Nanobody mutations against a putative DsbA family isomerase

Target, a putative DsbA family dithiol-disulfide isomerase from Actinomycetota: MKIEIWSDIACPWCYIGLSRFQQALDGFEHRDQVTVQLRSFQLDPTLPESYEGSEAEYLASSKGLDLGRASAMISQVAAVGAADGLPFDFDALSVANSRRAHRLLHLAQRQDPSGATTWALKKALFTAHFAEGRSIWDESVLRDLAASVGLTELGDLDSDQVDAEVEADIVQAGRLGIHAVPTFVFADKYGVSGAQPVEAFAEAIEQVWHELNPTPLITLATGSDNPSCGIDGC

Starting nanobody: QVQLVETGGGLVQPGGSLRLSCTASGFTLIPLEMTWYRQAPGKQRELVAVINMLSGETNYTDSVRGRFTISRDNTKNMVYLQMNSLKPEDTAVYYCNVRNSNSWGQGTQVTVSS

Folding the sequences together gives this model.
């Protein structure tokens, strides 16, 4: 079963949503038959390499809000993250263009086609950005994160070939009608939008799995779930 | 499996209107594309209208363009087909489905007759 995930490192709901999705997938009986593909998306492709200001100031400017409302939005997402055990340090957060981080993810996918290393790198990028105040544009930061997940010899992070792969993912998002992240596309047929509860992701995984892998009608229904005694120990 | 339930059919005079509803299963699972089909007696099932569930972009077969409107309500997981200026030729059983699904609901009968 193929699941494609459009997400951006700059998106706090992607940080929360991918963590919840991973929990749901980890509990799925047939998880080893699920292929997860990370797809690039940018919330703001016009951001500079480094933004001179806080996340709150950035949100206020980009959304036309006063700083108090932007700070309240940040506090709300941080509270949800804390309830999930995901740390946020918005005071330390360095606002930066995510394009180079997306190129790094594509380089990781080239070296490890299984996607396991790409997934580990995505988690490291989220933590570096949201919890550790590290710049996701800074090449030394990006190479350190890559090394931390076992990647070496990455080549040029600014390669036109790798950048074209990032652009192709963004173009595909547009063709599918994806205008918000995170978005999860199951089997090229179904979408799940946003950071859903773990239980909702688990139900979506099970529903699509069973559609693709229908159970033969040889299962004998021998008992009742009702309180009538049919069990030894009733 | 996704369960699809069509409702809103009935008997209507030529020039009348009906609104069909389709309920898609799964509170979190959104089909990327939903389609209305119809099947008249002795004919093949034919496409009527398509909606992209994420963008809201729509398309129609020529015989219904300008008379029928497909729409969705994301909060209710519902897809609608508003049918105006109905003609006897629109008489059919109407089905909604996810693209490339092998599973069909019961459909809803639309009969346009004086």
């Amino acid at each position: 079963m193929k699941i494609e995930i459009w997400s951006d490192i700059a998106c706090p709901w992607c940080y929360i949503g991918l963590s919840r999705f991973q929990q749901a997938l980890d509990g799925f009986e047939h998880r080893d038959q699920v292929t997860v593909q990370l797809r690039s998306f940018q919330l703001d492709p016009t951001l500079p390499e480094s933004y001179e200001g806080s996340e709150a100031e950035y949100l206020a400017s980009s959304k036309g809000l006063d700083l108090g409302r932007a700070s309240a939005m940040i506090s709300q997402v941080a509270a949800v993250g804390a309830a999930d055990g995901l740390p946020f340090d918005f005071d330390a957060l360095s606002v930066a263009n995510s394009r180079r981080a997306h190129r790094l993810l594509h380089l990781a996918q080239r070296q490890d086609p299984s996607g396991a290393t790409t997934w580990a790198l995505k988690k490291a990028l989220f933590t570096a950005h949201f919890a550790e105040g590290r710049s996701i544009w800074d090449e030394s930061v990006l190479r350190d994160l890559a090394a931390s997940v076992g990647l070496t010899e990455l080549g040029d992070l600014d390669s036109d070939q790798v950048d074209a792969e990032v652009e192709a993912d963004i173009v595909q998002a547009g063709r599918l009608g994806i205008h918000a992240v995170p978005t999860f596309v199951f089997a090229d047929k179904y979408g799940v939008s946003g950071a859903q509860p773990v239980e909702a992701f688990a139900e979506a995984i099970e529903q699509v799995w069973h559609e693709l892998n229908p159970t033969p009608l040889i299962t004998l229904a021998t008992g009742s779930d009702n309180p009538s005694c049919g069990i030894d120990g009733c | 499996q996704v369960q699809l339930v069509e409702t809103g059919g009935g008997l209507v005079q030529p020039g009348g209107s009906l609104r069909l509803s389709c309920t898609a299963s799964g509170f979190t699972l959104i089909p990327l594309e939903m389609t209305w089909y119809r099947q008249a007696p002795g004919k093949q099932r034919e496409l009527v209208a398509v909606i992209n569930m994420l963008s809201g972009e729509t398309n129609y077969t020529d015989s219904v363009r300008g008379r029928f409107t497909i729409s969705r309500d994301n909060t209710k997981n519902m897809v609608y087909l508003q049918m105006n200026s109905l003609k006897p030729e629109d008489t059919a059983v109407y089905y909604c489905n996810v693209r490339n699904s092998n599973s069909w609901g019961q459909g809803t009968q639309v009969t346009v007759s004086s």

The site spans a target strand (Lys189 to Ser193), a helix (Ala200 to Glu211) and a patch around Leu176. The binder's CDR1 follows the strand, with Ile30 and Leu32 hydrogen-bonded backbone to backbone with target Gly191 and Lys189, respectively. Numbering is sequential, not by antibody convention, and residues above 114 are always the target's. All structures and binding effects here come from computation, so experiments might disagree.

Step 1 makes P31S in CDR1 and V98Y in CDR3, and predicted binding is weaker. Both original residues rest against target Tyr190. Serine may loosen the loop or tyrosine may crowd that ring, but the variant cannot be placed reliably.

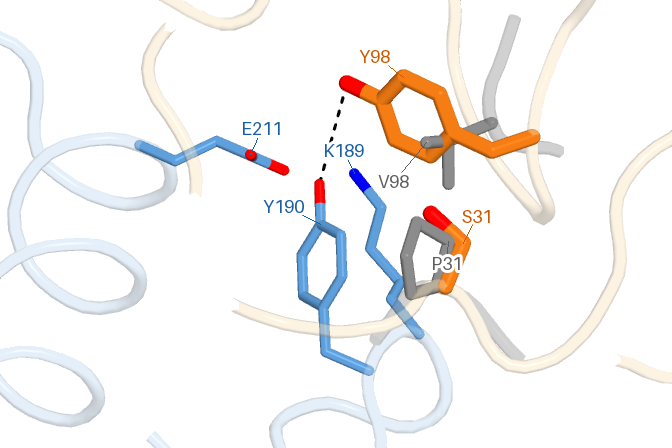
P31S and V98Y near target Lys189, Tyr190 and Glu211, with old side chains gray, new ones orange and target residues blue. Dashes in these pictures mark polar contacts in a single prediction; the discussion ignores those that don't recur across predictions.

Step 2 pairs P31N with N52S in CDR2, and the modelled interface deteriorates sharply. Pro31 lies against target Tyr190, while Asn52 hydrogen-bonds to the backbone of target Leu176. The new contacts are uncertain. Both steps so far remove the proline, suggesting that its rigid ring matters, though neither isolates it.

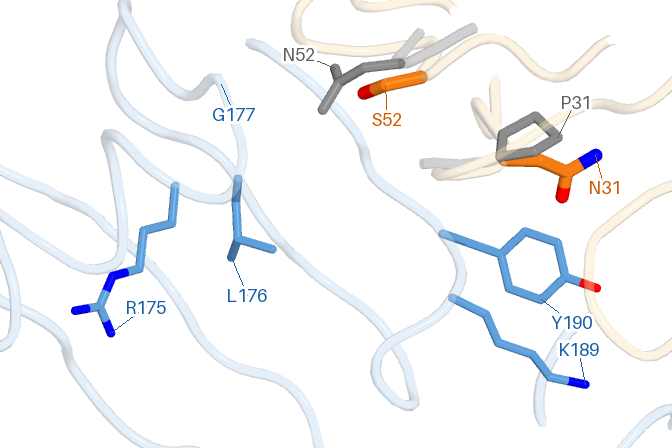
P31N and N52S with target Leu176 and Tyr190.

Step 3, T28R in CDR1 with N52A, is predicted to be neutral, and the starting design remains the current lead. Arg28, like threonine, only grazes target Val192, Gln196 and Ala200. Ala52 gives up the Leu176 hydrogen bond while binder Ser55 settles against target Gly177, so that bond appears dispensable.

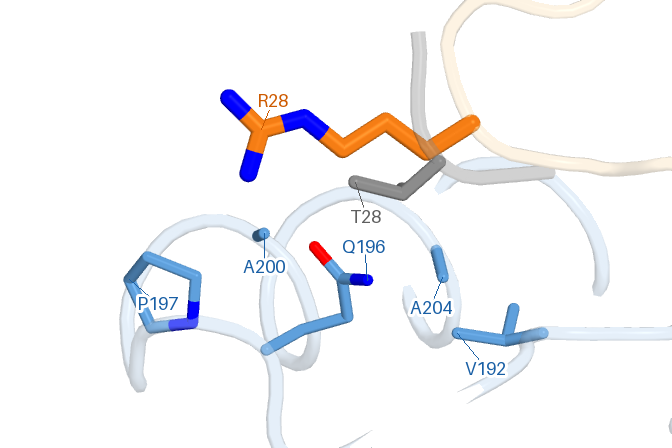
T28R beside target Val192, Gln196 and Ala200.

In step 4, the CDR1 mutations G26D, L29G and L32Y are predicted to be harmful. Gly26 only brushes target Gln207, but Leu29 nestles among Tyr190, Ala204, Gln207 and Val208, and Leu32 covers Val185, Lys189 and Tyr190. No dependable binding mode emerges, plausibly because both leucines are gone.

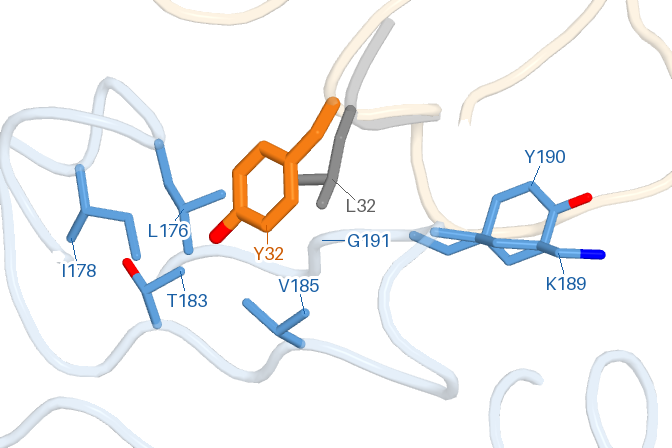
L32Y near target Val185, Lys189 and Tyr190.

Step 5 combines T28I with S101D in CDR3. The modelled interface improves, and this becomes the current lead. Ile28 packs against target Val192, Gln196, Ala200 and Ala204, a largely nonpolar patch that threonine only skims. Asp101 forms a salt bridge with target Lys189 where serine has no lasting contact, although it also nears the like-charged Glu211. Binder Phe27 gains contact with Ala200. Either mutation, or both, could be responsible.

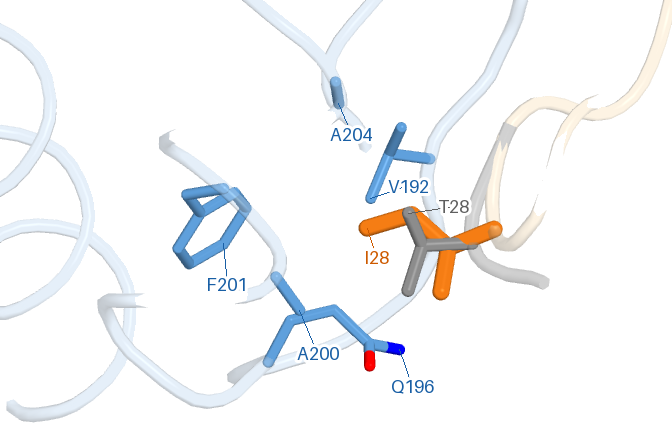
T28I among target Val192, Gln196, Ala200 and Ala204.

With I28M and L32Y in step 6, predicted binding is much weaker. The mutations replace Ile28 on the Val192 patch and Leu32 on the strand, and the binder's position becomes uncertain. Tyrosine may be too bulky beside the backbone pairing, though the flexible methionine could contribute.

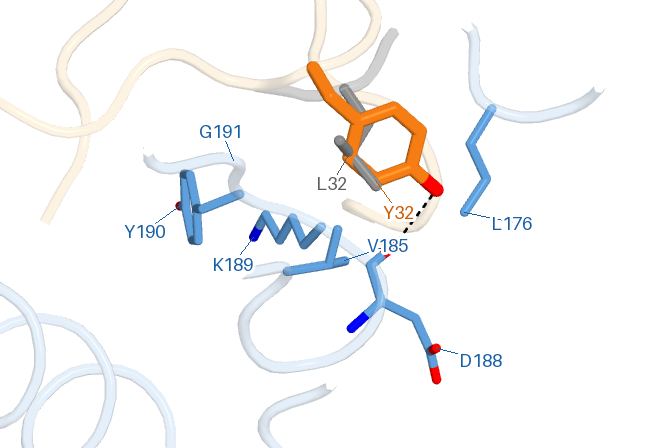
L32Y with target Val185 and Asp188 to Gly191.

Step 7 introduces L29S, I30W and N52F, which together are predicted to be strongly deleterious. Serine is too small and polar to replace Leu29 between target Tyr190 and Val208, and tryptophan adds bulk where Ile30 pairs with Gly191. With no trustworthy complex, these remain possible causes, as does Phe52.

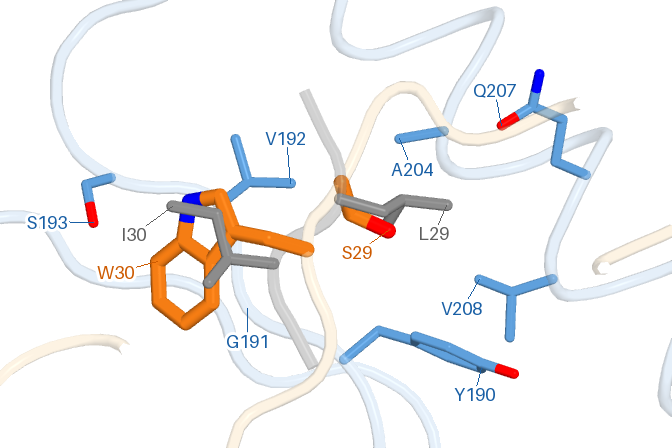
L29S and I30W near target Tyr190, Gly191 and Val208.

Step 8 makes L54D in CDR2 and N100Q in CDR3, and the modelled interface deteriorates greatly. Asp54 still meets target Gly177, Gln100 only skims Asp188 and Lys189, and binder Phe27 loses its packing against Ala200. These small shifts hardly explain the loss. The cost of partly burying a charge at 54 is one possibility.

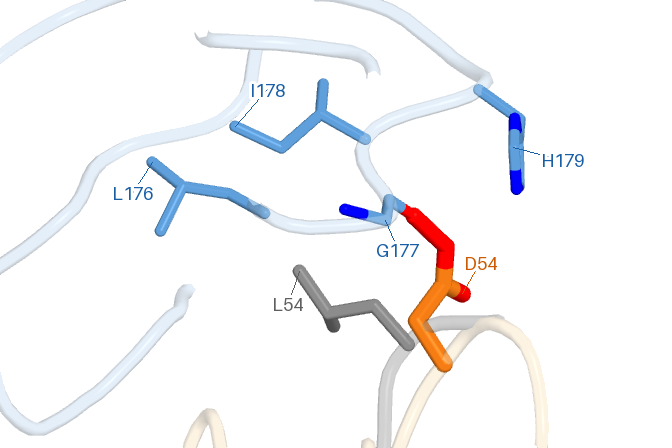
L54D beside target Leu176 to His179.

In step 9, F27W, L32G and the CDR3 mutation R99Y are predicted to be very harmful. In the current lead, Phe27 lies on target Ala200 and Glu203, Leu32 covers the strand, and Arg99 just reaches Lys189. The variant's contacts are unresolved. Glycine removes the leucine side chain and may loosen a backbone that needs to stay paired.

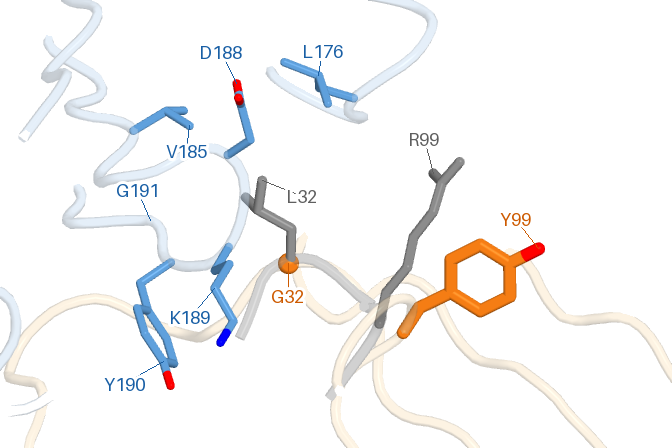
L32G and R99Y near target Val185, Lys189 and Tyr190, overlaid on the earlier design's pose.

Step 10, F27H with I30T, is predicted to be harmless but is not kept. His27 retains only a glancing contact with target Glu203, while binder Asn100 closes onto Lys189. Thr30 preserves the Gly191 hydrogen bond, which uses the backbone and so can plausibly survive a swap between beta-branched residues.

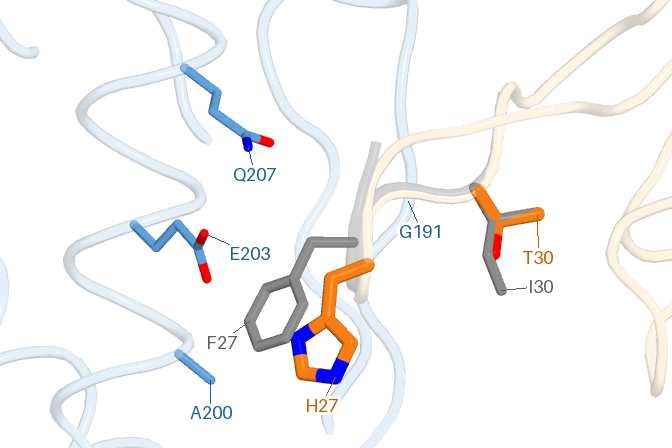
F27H and I30T with target Gly191, Ala200 and Glu203.

Step 11 brings M34V, S55G and N100G, one in each CDR. Predicted binding is stronger, and all three enter the current lead. Ser55 and Asn100 make faint contacts with target Gly177 and Lys189, respectively, and none of the new residues touches the target consistently. The contacts do not explain the gain, although glycines might let the loops settle more easily.

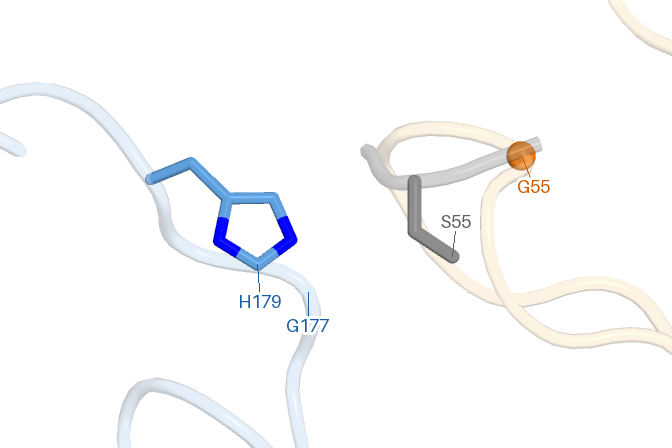
S55G near target Gly177 and His179.

After L29S, L54F and V98F in step 12, the modelled interface deteriorates severely. Leu29 normally bridges the target's strand and helix, Leu54 lies along Gly177 to His179, and Val98 leans on Lys189. The variant finds no reliable placement. Losing Leu29 is again a suspect, but either phenylalanine could also crowd the site.

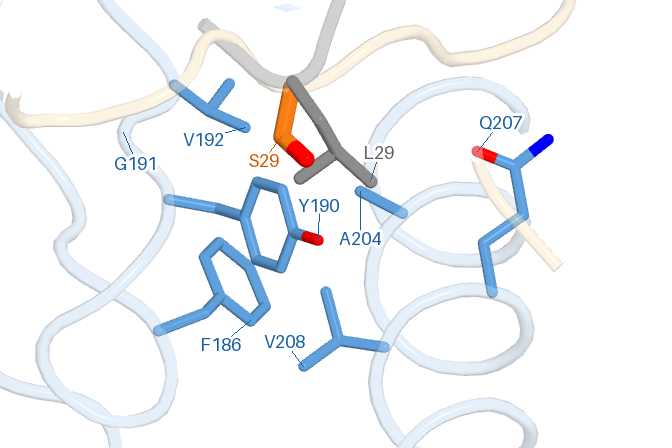
L29S among target Tyr190, Ala204, Gln207 and Val208.

Step 13 makes I28L and P31I, and predicted binding is far weaker. Leu28 leaves target Val192, Gln196 and Ala200 and merely brushes Glu203 and Ala204. Ile31 packs against Tyr190, which proline now touches only lightly. Shape therefore seems to matter at 28 beyond hydrophobicity, though losing proline's constraint may also cost.

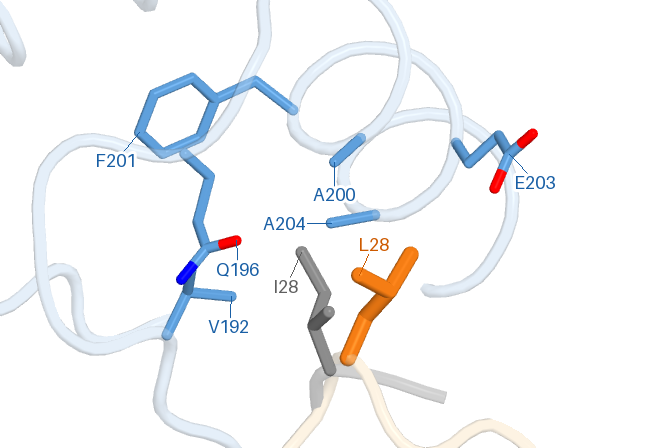
I28L near target Val192, Ala200, Glu203 and Ala204.

Step 14, L29A with L32M, is predicted to be deleterious. Ala29 keeps target Tyr190 but no longer reaches the helix. Met32 holds the backbone bond to Lys189 and trades Asp188 for Leu176. Binder Gly26 and Phe27 gain contacts with Gln207, and Phe27 with Tyr190, while Ile28 loses Val192 and Gln196. CDR1 appears to shift without making up for the missing leucines.

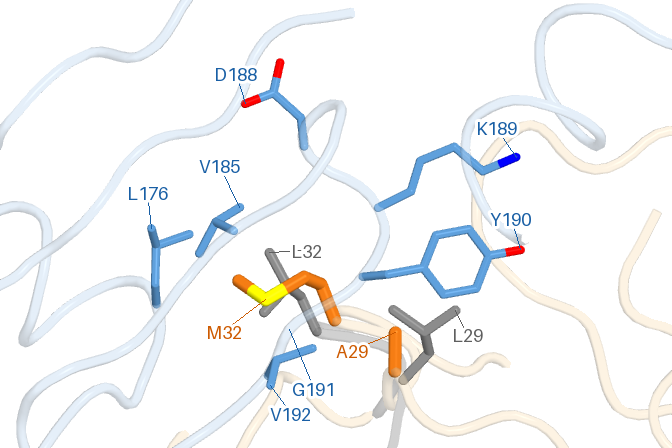
L29A and L32M with target Leu176, Lys189 and Tyr190.

In step 15, I28W and L32Y are predicted to be highly deleterious. Large aromatics replace aliphatic residues on the target's Val192 patch and strand, and the new arrangement is uncertain. Every variant carrying Tyr32 has lost ground, consistent with crowding, although it never appears alone.

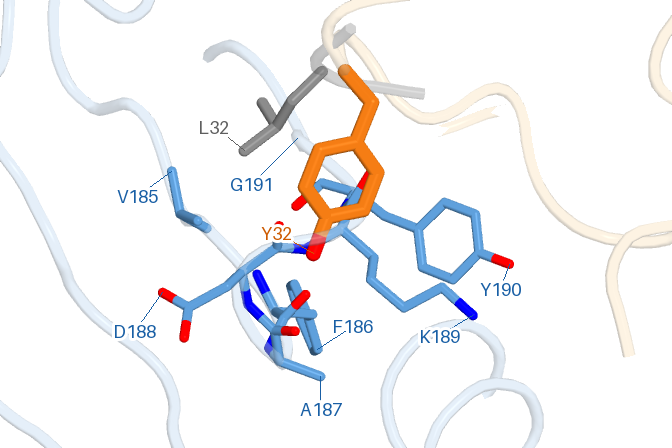
L32Y near target Val185 to Gly191, overlaid on the earlier design's pose.

Step 16 makes G26S and N52S. The modelled interface improves, and both are kept. Ser26 grazes target Gln207 as glycine does, Ser52 drops asparagine's faint contacts around Leu176, and binder Leu32 loses Val185. None of this accounts for the gain. It does suggest that P31N was the larger problem in step 2, although the background differs.

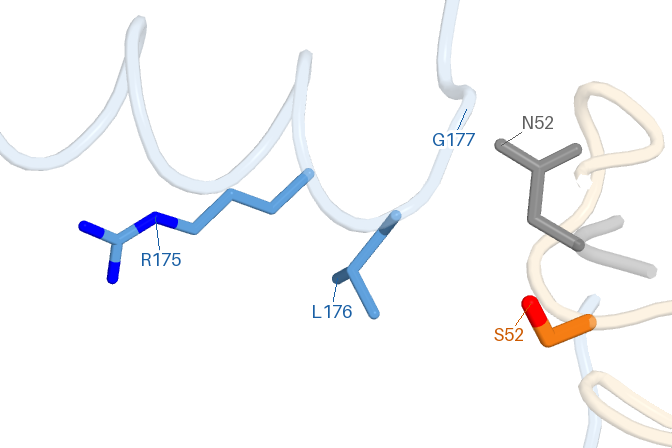
N52S beside target Arg175, Leu176 and Gly177.

The best design carries G26S, T28I, M34V, N52S, S55G, N100G and S101D, with a confidently modelled interface and much stronger predicted binding than the start: QVQLVETGGGLVQPGGSLRLSCTASSFILIPLEVTWYRQAPGKQRELVAVISMLGGETNYTDSVRGRFTISRDNTKNMVYLQMNSLKPEDTAVYYCNVRGDNSWGQGTQVTVSS

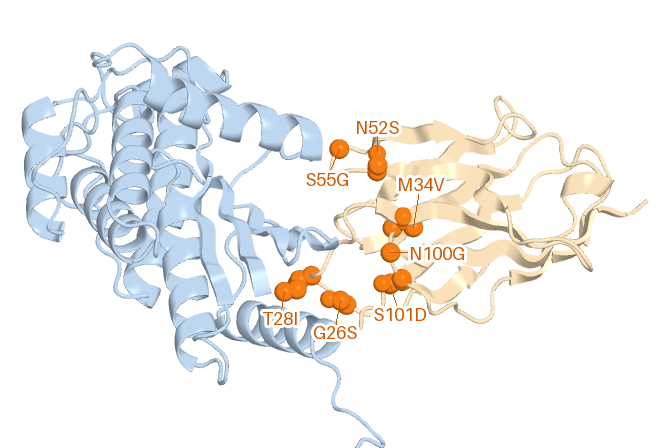
The final complex, with the target pale blue, the binder pale orange and side chains that differ from the start as orange spheres.

The predictions favor a CDR1 whose backbone at 30 and 32 pairs with target Gly191 and Lys189, surrounded by well-fitted nonpolar side chains: beta-branched Ile28 on Val192 and Ala200, Leu29 between Tyr190 and the helix, Pro31 on Tyr190, and Leu32 along Asp188 to Tyr190. In CDR3, compact Val98 and acidic Asp101 engage target Lys189. In CDR2, nonpolar Met53 and Leu54 cover target Arg175 to Gly177, with Leu54 adding a backbone bond to Leu176. Small residues suit binder positions 52, 55 and 100.

The predictions disfavor shrinking Leu29, replacing Pro31, putting tyrosine or glycine at 32, and exchanging Ile28 for leucine, methionine or tryptophan. Aromatics at 98 and aspartate or phenylalanine at 54 also accompany losses. Every step changes several residues, so each of these preferences is an inference.